The binder covers a mostly helical surface of the Uup C-terminal domain-containing ABC transporter protein from an Anaerolineae bacterium. The site includes a row of acidic side chains, several aromatic and aliphatic patches, and a short loop between helices.

Target sequence: MSDDLTQAQLYQKLVLAYEELDKKIDALMESVGGHTENMSPRDVQLYRQLAGERDELYNQIKEIEAGWLNDEQ

Starting antibody Fv: VH: QVQLKESGPGLVAPSQSLSITCTVSGFPLIFLDVHWVRQPPGKGLEWLGIIGLAGYEKYDSALMSRLSISKDNSKSQVFLKMNSLQSTDTAMYYCASGRLSLMELPLYWGQGTLVTVSA VL: DVLMTQTPLSLPVSLGDQASISCRSSQILLEPNGDSTLEWYLQKPGQSPKLLIYKISNRFSGVPDRFSGSGSGTDFTLKISGVEAEDLGVYYCFQSAFAFYTFGGGTQLEIK

A model of the two together, with the target as the first chain:
């Protein structure tokens, strides 16, 4: 990871990565017809992995936003 | 406080295209997901689509072939376009923002703009 | 896609009554990571919708404690204890689980 990224560049990178994970989750759900009961054990494992990675990115994004938005005391 | 306001054409002929602009104020659009929702007169709410912070678009599956959502962060505007209008597209059209307060939900709503599709 | 079915379509009540509104989804709303989400909105006449309940049972800021949400799986309920005049309008359930977004058909709460 580059230590030279500005906070603005890091934010943009995190938001793009977050939305790439959203796309993968949406594609997974589309592949099972939008029904969780159609998910194989492998589909469930993949879903959990993608959602966990997305949650971690979400937390990092919100931490940066809190530093910019001083009205959130 | 985030505020949203829709601006649309009012009356549109069948088979034409609809363009609606959502203007966001009081908070930067770059931090917001924006939903589009419509409500035919006397009927329920219908979710149309969302545009994410980085521009990822999702659409209702039944309408996706006719819809596009885009935005211009520098103008704080989000755009809805719908092609091939029919009378059943007559509705109040809302934009609504989410995500700032930890929720990906339509939380702050505009007042809506009525679009009538009529000969 | 997930379909959301609300019952009843119309619910006439007297002020002070308890009201109970049902929402049923076409699939289980439990995500594989254990999260379960369903929302309730109120649209008063001439107004935009307002969030009441998120994640099944959490009241949004400023929502009176006479509103409570419950449910799991495919069956969800909004209860209003001691209906007041300002509670009248159309209630919608909304689901956002699995990156799909769908409103229920609505339930009109009205004075009989």
């Amino acid at each position: 990871m580059s230590d030279d990224l500005t906070q603005a560049q890091l934010y943009q990178k995190l938001v793009l990565a977050y939305e790439e994970l959203d796309k993968k989750i949406d594609a997974l759900m589309e592949s099972v017809g939008g029904h969780t009961e159609n998910m194989s054990p492998r589909d469930v494992q993949l879903y959990r992995q993608l959602a966990g990675e997305r949650d971690e990115l979400y937390n990092q994004i919100k931490e940066i936003e809190a530093g910019w938005l001083n009205d959130e005391q | 406080q985030v505020q949203l306001k829709e601006s649309g054409p009012g009356l549109v002929a069948p088979s034409q295209s609809l363009s609606i602009t959502c203007t966001v104020s009081g908070f930067p659009l770059i931090f917001l997901d924006v939903h589009w929702v419509r409500q035919p007169p006397g009927k329920g709410l219908e979710w149309l689509g969302i545009i994410g912070l980085a521009g990822y678009e999702k659409y209702d599956s039944a309408l996706m072939s006719r819809l596009s959502i885009s935005k211009d962060n520098s103008k704080s505007q989000v755009f809805l376009k719908m092609n091939s209008l029919q009378s059943t597209d007559t509705a109040m059209y809302y934009c609504a923002s989410g995500r700032l307060s930890l929720m990906e939900l339509p939380l702050y709503w505009g007042q809506g703009t009525l679009v009538t599709v009529s000969a | 896609d997930v379909l959301m079915t609300q019952t009843p379509l119309s619910l006439p009540v007297s002020l002070g009554d308890q009201a109970s509104i049902s929402c049923r989804s076409s699939q289980i709303l439990l995500e594989p990571n254990g999260d379960s989400t369903l929302e309730w909105y109120l649209q008063k006449p001439g107004q935009s919708p307002k969030l009441l309940i998120y994640k099944i049972s959490n009241r949004f800021s400023g929502v009176p404690d006479r509103f409570s949400g419950s449910g799991s799986g495919t069956d969800f309920t909004l209860k209003i204890s001691g209906v007041e005049a300002e509670d009248l309008g159309v209630y919608y359930c909304f689901q956002s689980a699995f990156a799909f977004y769908t409103f229920g058909g609505g339930t009109q709460l009205e004075i009989k």

HC and LC mark the antibody's heavy and light chains, each numbered sequentially rather than by an antibody convention. Residues without either label belong to the target. Every structure and binding outcome here comes from computation, and none is measured. Each mutant is built on the best design so far, the incumbent, and compared with it.

## Mutant 1: HC 56 and LC 98

The mutations are HC tyrosine 56 to histidine and LC phenylalanine 98 to isoleucine. The tyrosine lies along Glu19, Asp22, Lys23 and Asp26, hydrogen bonding to Asp26, while the phenylalanine rests against Met29, Thr36 and Tyr47. The pair is predicted to destabilize the complex greatly and is dropped. No reliable binding arrangement emerges, possibly because both chains give up a large ring at once.

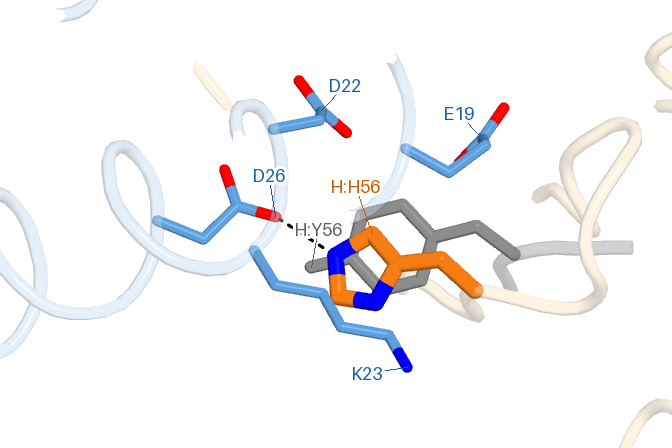
HC tyrosine 56 to histidine, with the old side chain in gray, the new one in orange, and the target's Glu19, Asp22, Lys23 and Asp26 in blue. Throughout, dashed lines are the polar contacts of just the one model drawn; only those that persist from model to model count as bonds in the text.

## Mutant 2: HC 31

HC phenylalanine 31 to leucine replaces a CDR-H1 ring that touches Tyr11 and Trp68. This is predicted to destabilize the complex, so the phenylalanine stays. The leucine cannot be placed with confidence, but a smaller, branched side chain probably covers these aromatic neighbors less well.

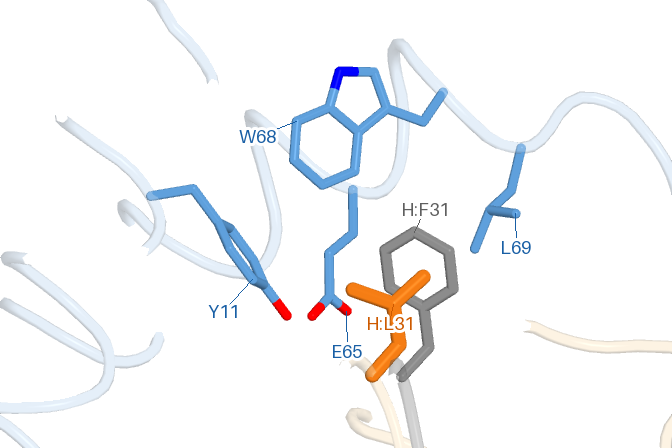
HC phenylalanine 31 to leucine, near Tyr11, Trp68 and Leu69.

## Mutant 3: HC 53 and 56

In CDR-H2, HC leucine 53 to proline accompanies HC tyrosine 56 to lysine. The leucine touches Val15 and makes a backbone hydrogen bond to Glu19, and the tyrosine spans Glu19 to Asp26. Strong destabilization is predicted, and the incumbent stands. The new contacts are uncertain, though proline has no backbone NH to offer Glu19 and lysine lacks tyrosine's flat face.

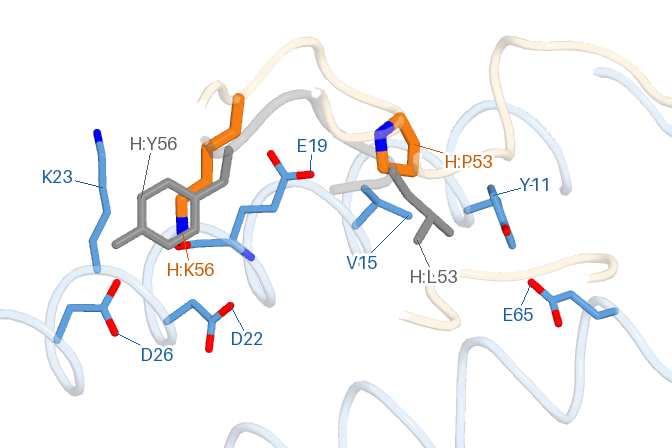
HC leucine 53 to proline and HC tyrosine 56 to lysine, with Val15, Glu19 and Asp26.

## Mutant 4: LC 32 and 99

This mutant combines LC proline 32 to methionine with LC alanine 99 to valine. The proline meets Met39 and Tyr47 and has a backbone hydrogen bond to Arg48, while the alanine only grazes Asp26. The mutations are predicted to destabilize the complex sharply and are discarded. With no dependable structure, a loosened CDR-L1 or crowding by valine can only be guesses.

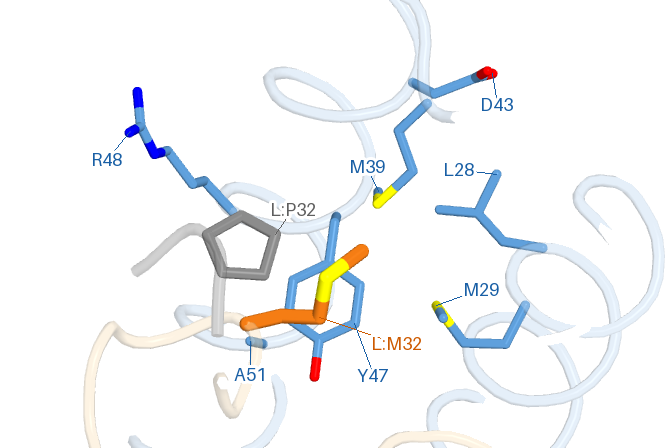
LC proline 32 to methionine, overlaid on the incumbent's pose near Met39, Tyr47 and Arg48.

## Mutant 5: HC 53 and LC 98

HC leucine 53 to isoleucine alters the contact with Val15, and LC phenylalanine 98 to tyrosine adds a hydroxyl to the ring against Met29, Thr36 and Tyr47. Together they are predicted to stabilize the complex, making this the incumbent.

Isoleucine keeps Val15 and the backbone bond to Glu19, and tyrosine keeps Met29 and Thr36. LC Leu30 gains a backbone hydrogen bond to Thr36, while LC Phe100 leaves Met29 and Gly34. These conservative swaps may refine the fit, but neither can be credited alone.

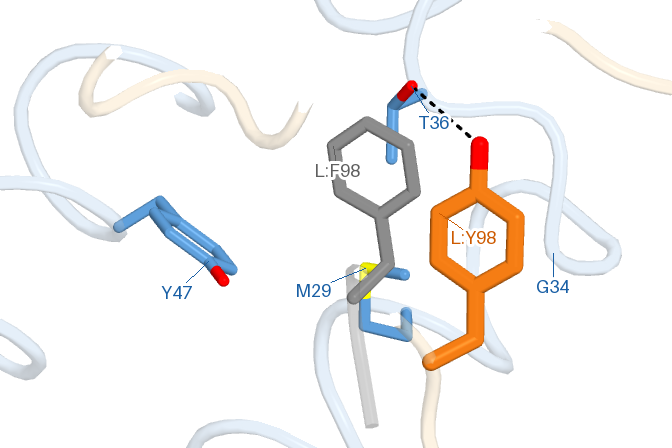
LC phenylalanine 98 to tyrosine, beside Met29, Thr36 and Tyr47.

## Mutant 6: HC 54 and LC 33

Next come HC alanine 54 to glutamate and LC asparagine 33 to tyrosine. The alanine nestles against Val15, Leu16 and Glu19, and the asparagine against Tyr47. The prediction is a much less stable complex, so neither is kept. The binding geometry is unresolved, but a larger, negative side chain beside Glu19 could bring both crowding and repulsion.

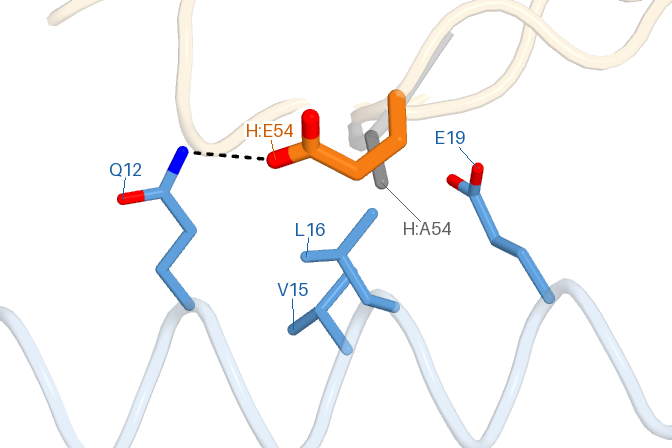
HC alanine 54 to glutamate, among Val15, Leu16 and Glu19.

## Mutant 7: LC 30 and 32

LC leucine 30 to aspartate joins LC proline 32 to tryptophan. The leucine's backbone bonds to Thr36, and the proline contacts Thr36, Met39, Tyr47 and Arg48. The pair is predicted to destabilize the complex and is set aside.

Tryptophan retains the proline's partners and adds Val44, but aspartate makes no lasting contact, and LC Asp35 now approaches the target's Asp55. The lost bond and like charges may outweigh the extra packing.

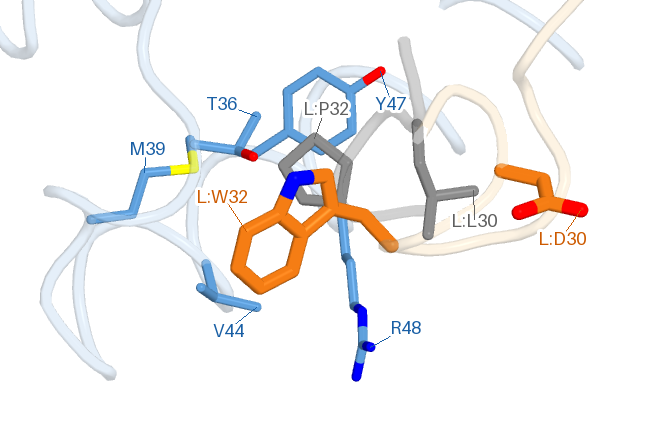
LC leucine 30 to aspartate and LC proline 32 to tryptophan, with Thr36, Met39, Val44 and Tyr47.

## Mutant 8: LC 98

LC tyrosine 98 to histidine changes the ring lying on Met29 and Thr36. It is predicted to destabilize the complex severely, and tyrosine remains. Histidine touches Ile25 instead, and CDR-L1 loses contacts with Thr36 and Tyr47. A smaller, more polar ring seems less able to cover the methionine and support the neighboring loop.

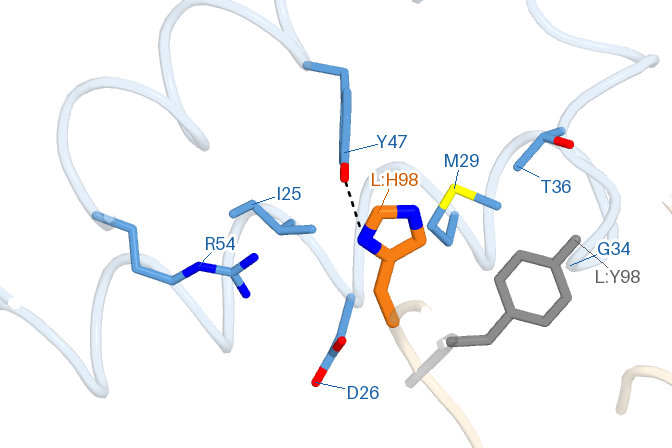
LC tyrosine 98 to histidine, near Ile25, Met29 and Thr36.

## Mutant 9: HC 103 and LC 30

The mutations are HC methionine 103 to leucine, at a glancing contact with Tyr58, and LC leucine 30 to phenylalanine, where the backbone bonds to Thr36. They are predicted to destabilize the complex, leaving the incumbent in place.

HC Leu103 still only brushes Tyr58. The phenylalanine lies against Thr36 and Tyr47, but LC Glu31 loses Tyr47 and LC Pro32 loses Thr36, so the ring may be displacing its neighbors.

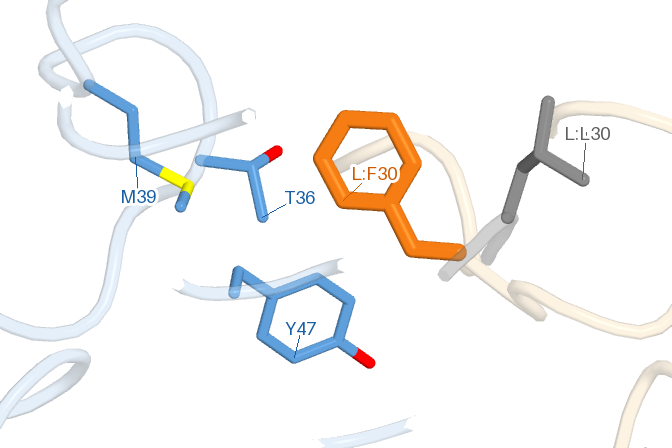
LC leucine 30 to phenylalanine near Thr36, Met39 and Tyr47, with the earlier binder overlaid on the new pose.

## Mutant 10: HC 52

HC glycine 52 to glutamine adds a side chain where CDR-H2 scarcely reaches Glu19. The mutation is predicted to stabilize the complex and is carried forward.

Glutamine rests on Glu19 and hydrogen bonds to Asp22, and its neutral amide plausibly suits this acidic patch. The binder also shifts, bringing HC Lys58 against Asp22 and HC Glu104 against Tyr18 while LC Leu30 and LC Glu31 lose hydrogen bonds, so the effect may extend beyond the new side chain.

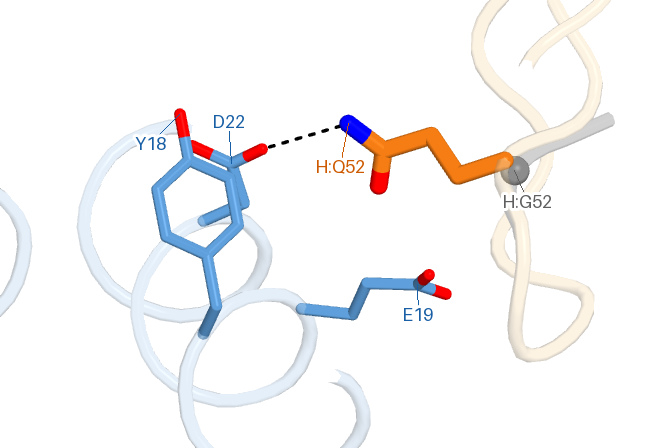
HC glycine 52 to glutamine, with Tyr18, Glu19 and Asp22.

## Mutant 11: HC 108 and LC 27

HC tyrosine 108 to proline comes with LC glutamine 27 to lysine. The tyrosine has no consistent target contact, whereas the glutamine hydrogen bonds to Gly34 and Thr36 and touches His35. A large destabilization is predicted, and both are dropped.

Lysine bonds to the Gly33 backbone instead, the binder moves, and HC Glu104 loses Tyr18. The altered bonding could be responsible, as could proline distorting CDR-H3.

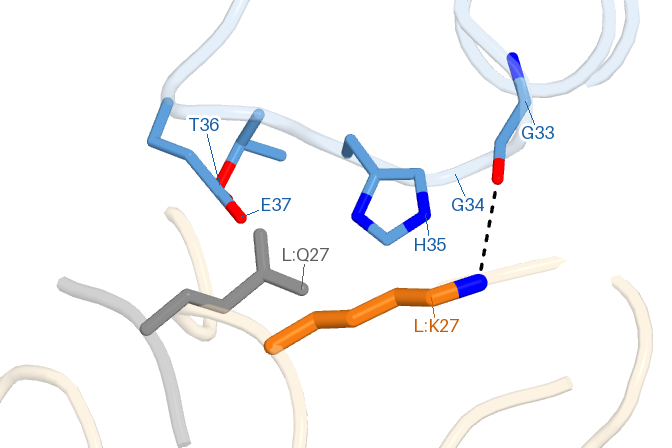
LC glutamine 27 to lysine, beside Gly33, Gly34, His35 and Thr36.

## Mutant 12: LC 32

LC proline 32 to leucine replaces a residue that now sits against Ala51. Predicted stability is essentially unchanged, and the incumbent stays. Leucine only skims Arg48, which suggests that proline's rigidity is dispensable in this pose but that leucine adds little.

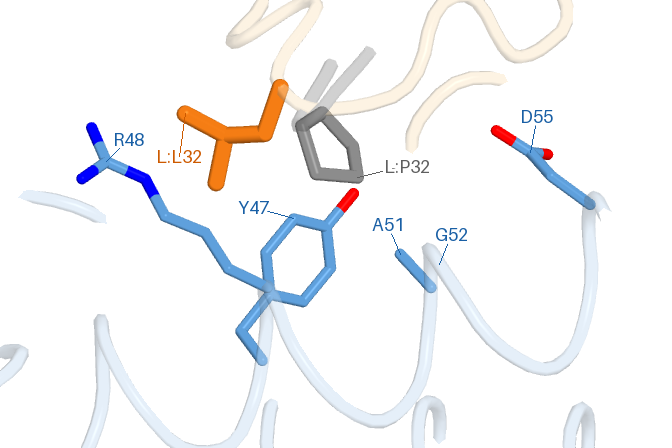
LC proline 32 to leucine, near Tyr47, Arg48 and Ala51.

## Mutant 13: HC 55 and 56

Here HC glycine 55 to arginine is paired with HC tyrosine 56 to asparagine. Both original backbones bond to Glu19, and the tyrosine extends to Asp26. The pair is predicted to destabilize the complex greatly and is rejected. No trustworthy pose results. Arginine's charge should suit an acidic surface, but apparently cannot make up for losing the glycine, the ring or both.

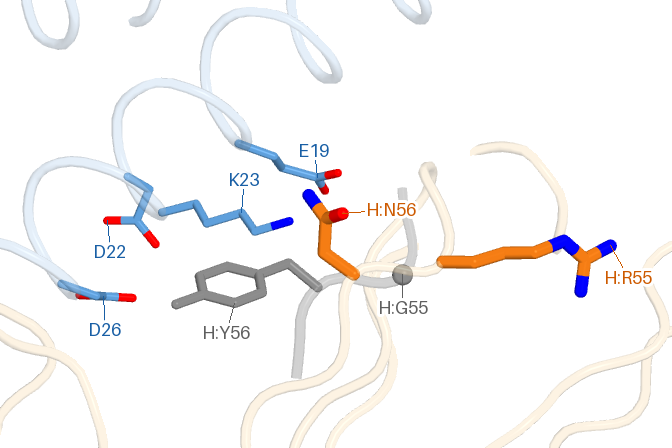
HC glycine 55 to arginine and HC tyrosine 56 to asparagine, with Glu19, Asp22, Lys23 and Asp26.

## Mutant 14: LC 97

LC alanine 97 to serine adds a hydroxyl to a residue in marginal contact with Tyr47. The complex is predicted to be about as stable as before, so alanine is retained. Serine is just as peripheral and seems to find no bonding partner on the target.

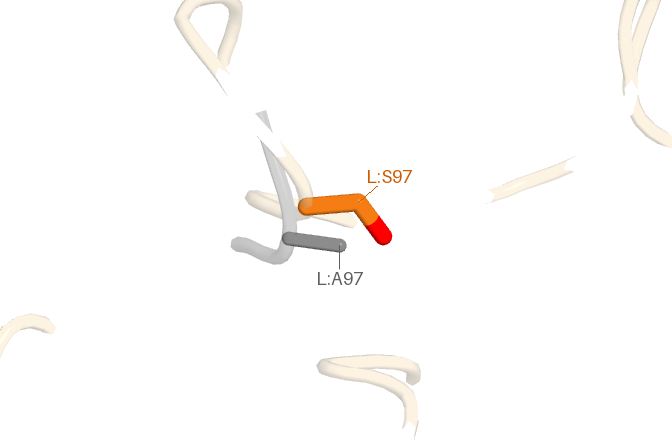
LC alanine 97 to serine, with no target residue close enough to draw.

## Mutant 15: LC 30 and 98

This mutant carries LC leucine 30 to arginine and LC tyrosine 98 to serine. The leucine currently grazes Tyr47, and the tyrosine covers Met29, Thr36 and Tyr47. The combination is predicted to destabilize the complex and is not kept.

Both new residues make only faint contacts. The binder shifts and LC Glu31 gains a salt bridge to Arg54, which probably falls short of replacing the lost ring packing.

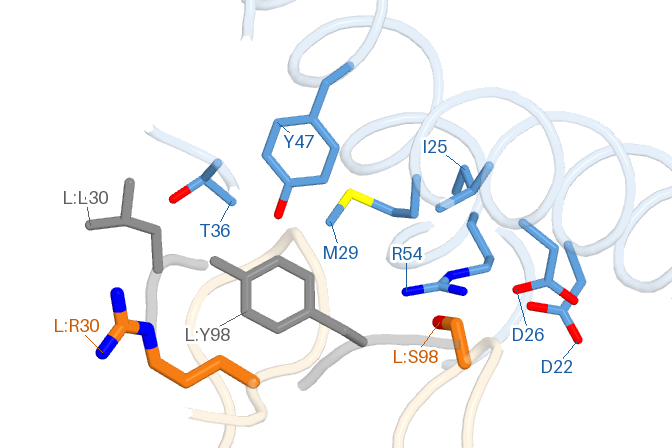
LC leucine 30 to arginine and LC tyrosine 98 to serine, near Met29, Thr36, Tyr47 and Arg54.

## Mutant 16: HC 55 and 56

HC glycine 55 to asparagine and HC tyrosine 56 to aspartate alter the stretch whose backbone holds Glu19 and whose ring reaches Asp26. They are predicted to destabilize the complex strongly, and the incumbent holds. The contacts cannot be assigned reliably, but aspartate would replace a broad ring with a negative charge facing Glu19, Asp22 and Asp26.

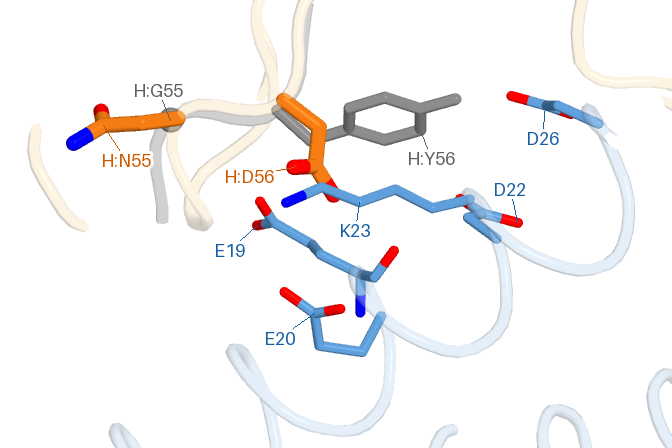
HC glycine 55 to asparagine and HC tyrosine 56 to aspartate, overlaid on the incumbent's pose by Glu19, Asp22 and Asp26.

## Mutant 17: HC 103 and LC 32

HC methionine 103 to glycine removes a side chain at the edge of Tyr58, and LC proline 32 to phenylalanine replaces the contact with Ala51. This mutant is predicted to stabilize the complex and becomes the incumbent.

Phenylalanine settles against Tyr18, Arg54 and Tyr58, where aromatic and cation–π interactions are possible. LC Leu30 gains Met29, and the LC Glu31 backbone bonds to Tyr47 and Arg54. The ring is a plausible cause, but the glycine, still peripheral, may contribute room or flexibility.

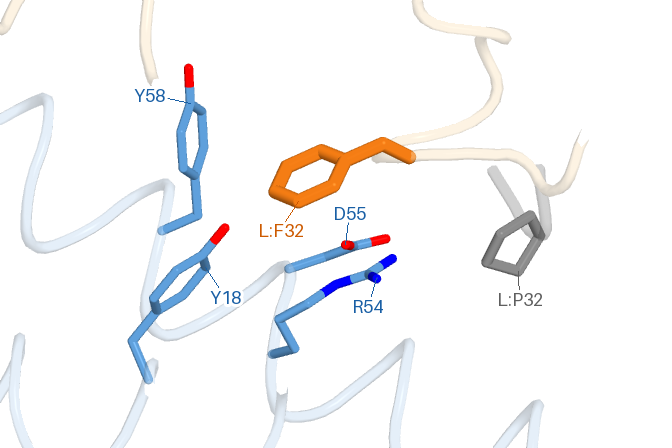
LC proline 32 to phenylalanine near Tyr18, Arg54 and Tyr58, with the earlier binder overlaid on the new pose.

## Mutant 18: HC 55

HC glycine 55 to asparagine now appears alone, at a backbone hydrogen bond to Glu19. It is predicted to destabilize the complex, so glycine stays. That bond survives, and the local contacts do not explain the result. Farther away, CDR-L1 rearranges and LC Glu31 loses its backbone bonds, hinting at an indirect effect.

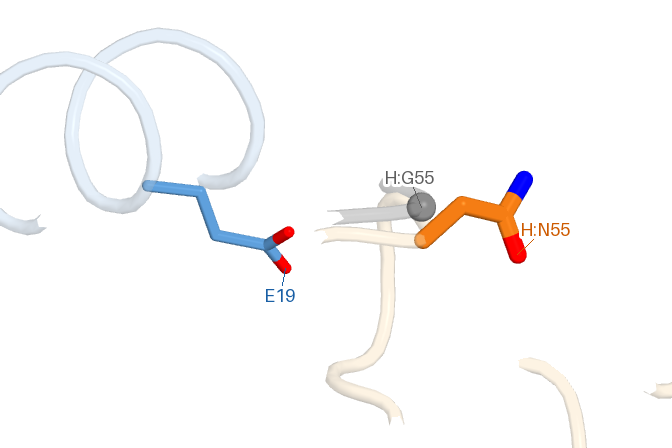
HC glycine 55 to asparagine, beside Glu19.

## What the predictions favor

The best design is mutant 17, predicted to form a far more stable complex than the starting antibody. It carries HC glycine 52 to glutamine, HC leucine 53 to isoleucine, HC methionine 103 to glycine, LC proline 32 to phenylalanine and LC phenylalanine 98 to tyrosine, and its interface is modelled with confidence.

Final sequence: VH: QVQLKESGPGLVAPSQSLSITCTVSGFPLIFLDVHWVRQPPGKGLEWLGIIQIAGYEKYDSALMSRLSISKDNSKSQVFLKMNSLQSTDTAMYYCASGRLSLGELPLYWGQGTLVTVSA VL: DVLMTQTPLSLPVSLGDQASISCRSSQILLEFNGDSTLEWYLQKPGQSPKLLIYKISNRFSGVPDRFSGSGSGTDFTLKISGVEAEDLGVYYCFQSAYAFYTFGGGTQLEIK

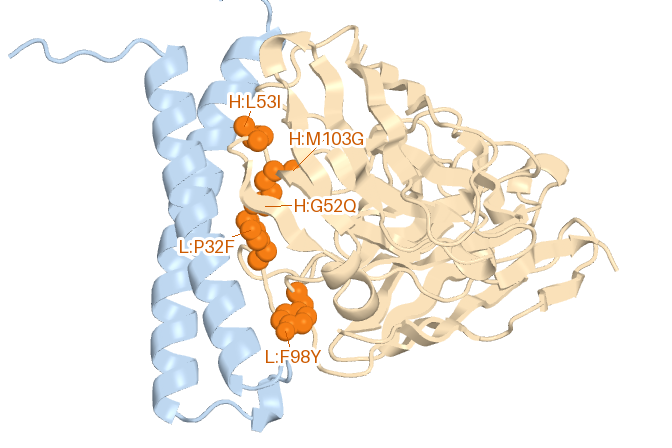
The final complex, with the target in pale blue, the binder in pale orange and the mutated side chains as orange spheres.

Along the acidic helix, the predictions favor a CDR-H2 whose backbone, from HC 53 to 56, hydrogen bonds to Glu19. The preferred residues are a branched aliphatic at HC 53, alanine at HC 54, glycine at HC 55 and tyrosine at HC 56. Around them, HC Gln52 offers a neutral donor to Asp22, and HC Lys58 forms salt bridges with Asp22 and Asp26.

Elsewhere they favor aromatic rings: HC Phe31 on Tyr11 and Trp68, LC Tyr98 on Met29, and LC Phe32, introduced together with HC Gly103, among Tyr18, Arg54 and Tyr58. LC Leu30 adds aliphatic packing, while the amides LC Gln27 and LC Asn33 bond to the Gly34 region and Asn59, respectively.

The clearest things to avoid, each seen in isolation, are leucine at HC 31, histidine at LC 98 and asparagine at HC 55. Every mutant lacking HC Tyr56 is predicted to bind far less well, although each carries a second mutation. Paired mutations likewise argue against proline at HC 53 and against new negative charges facing the acidic helix.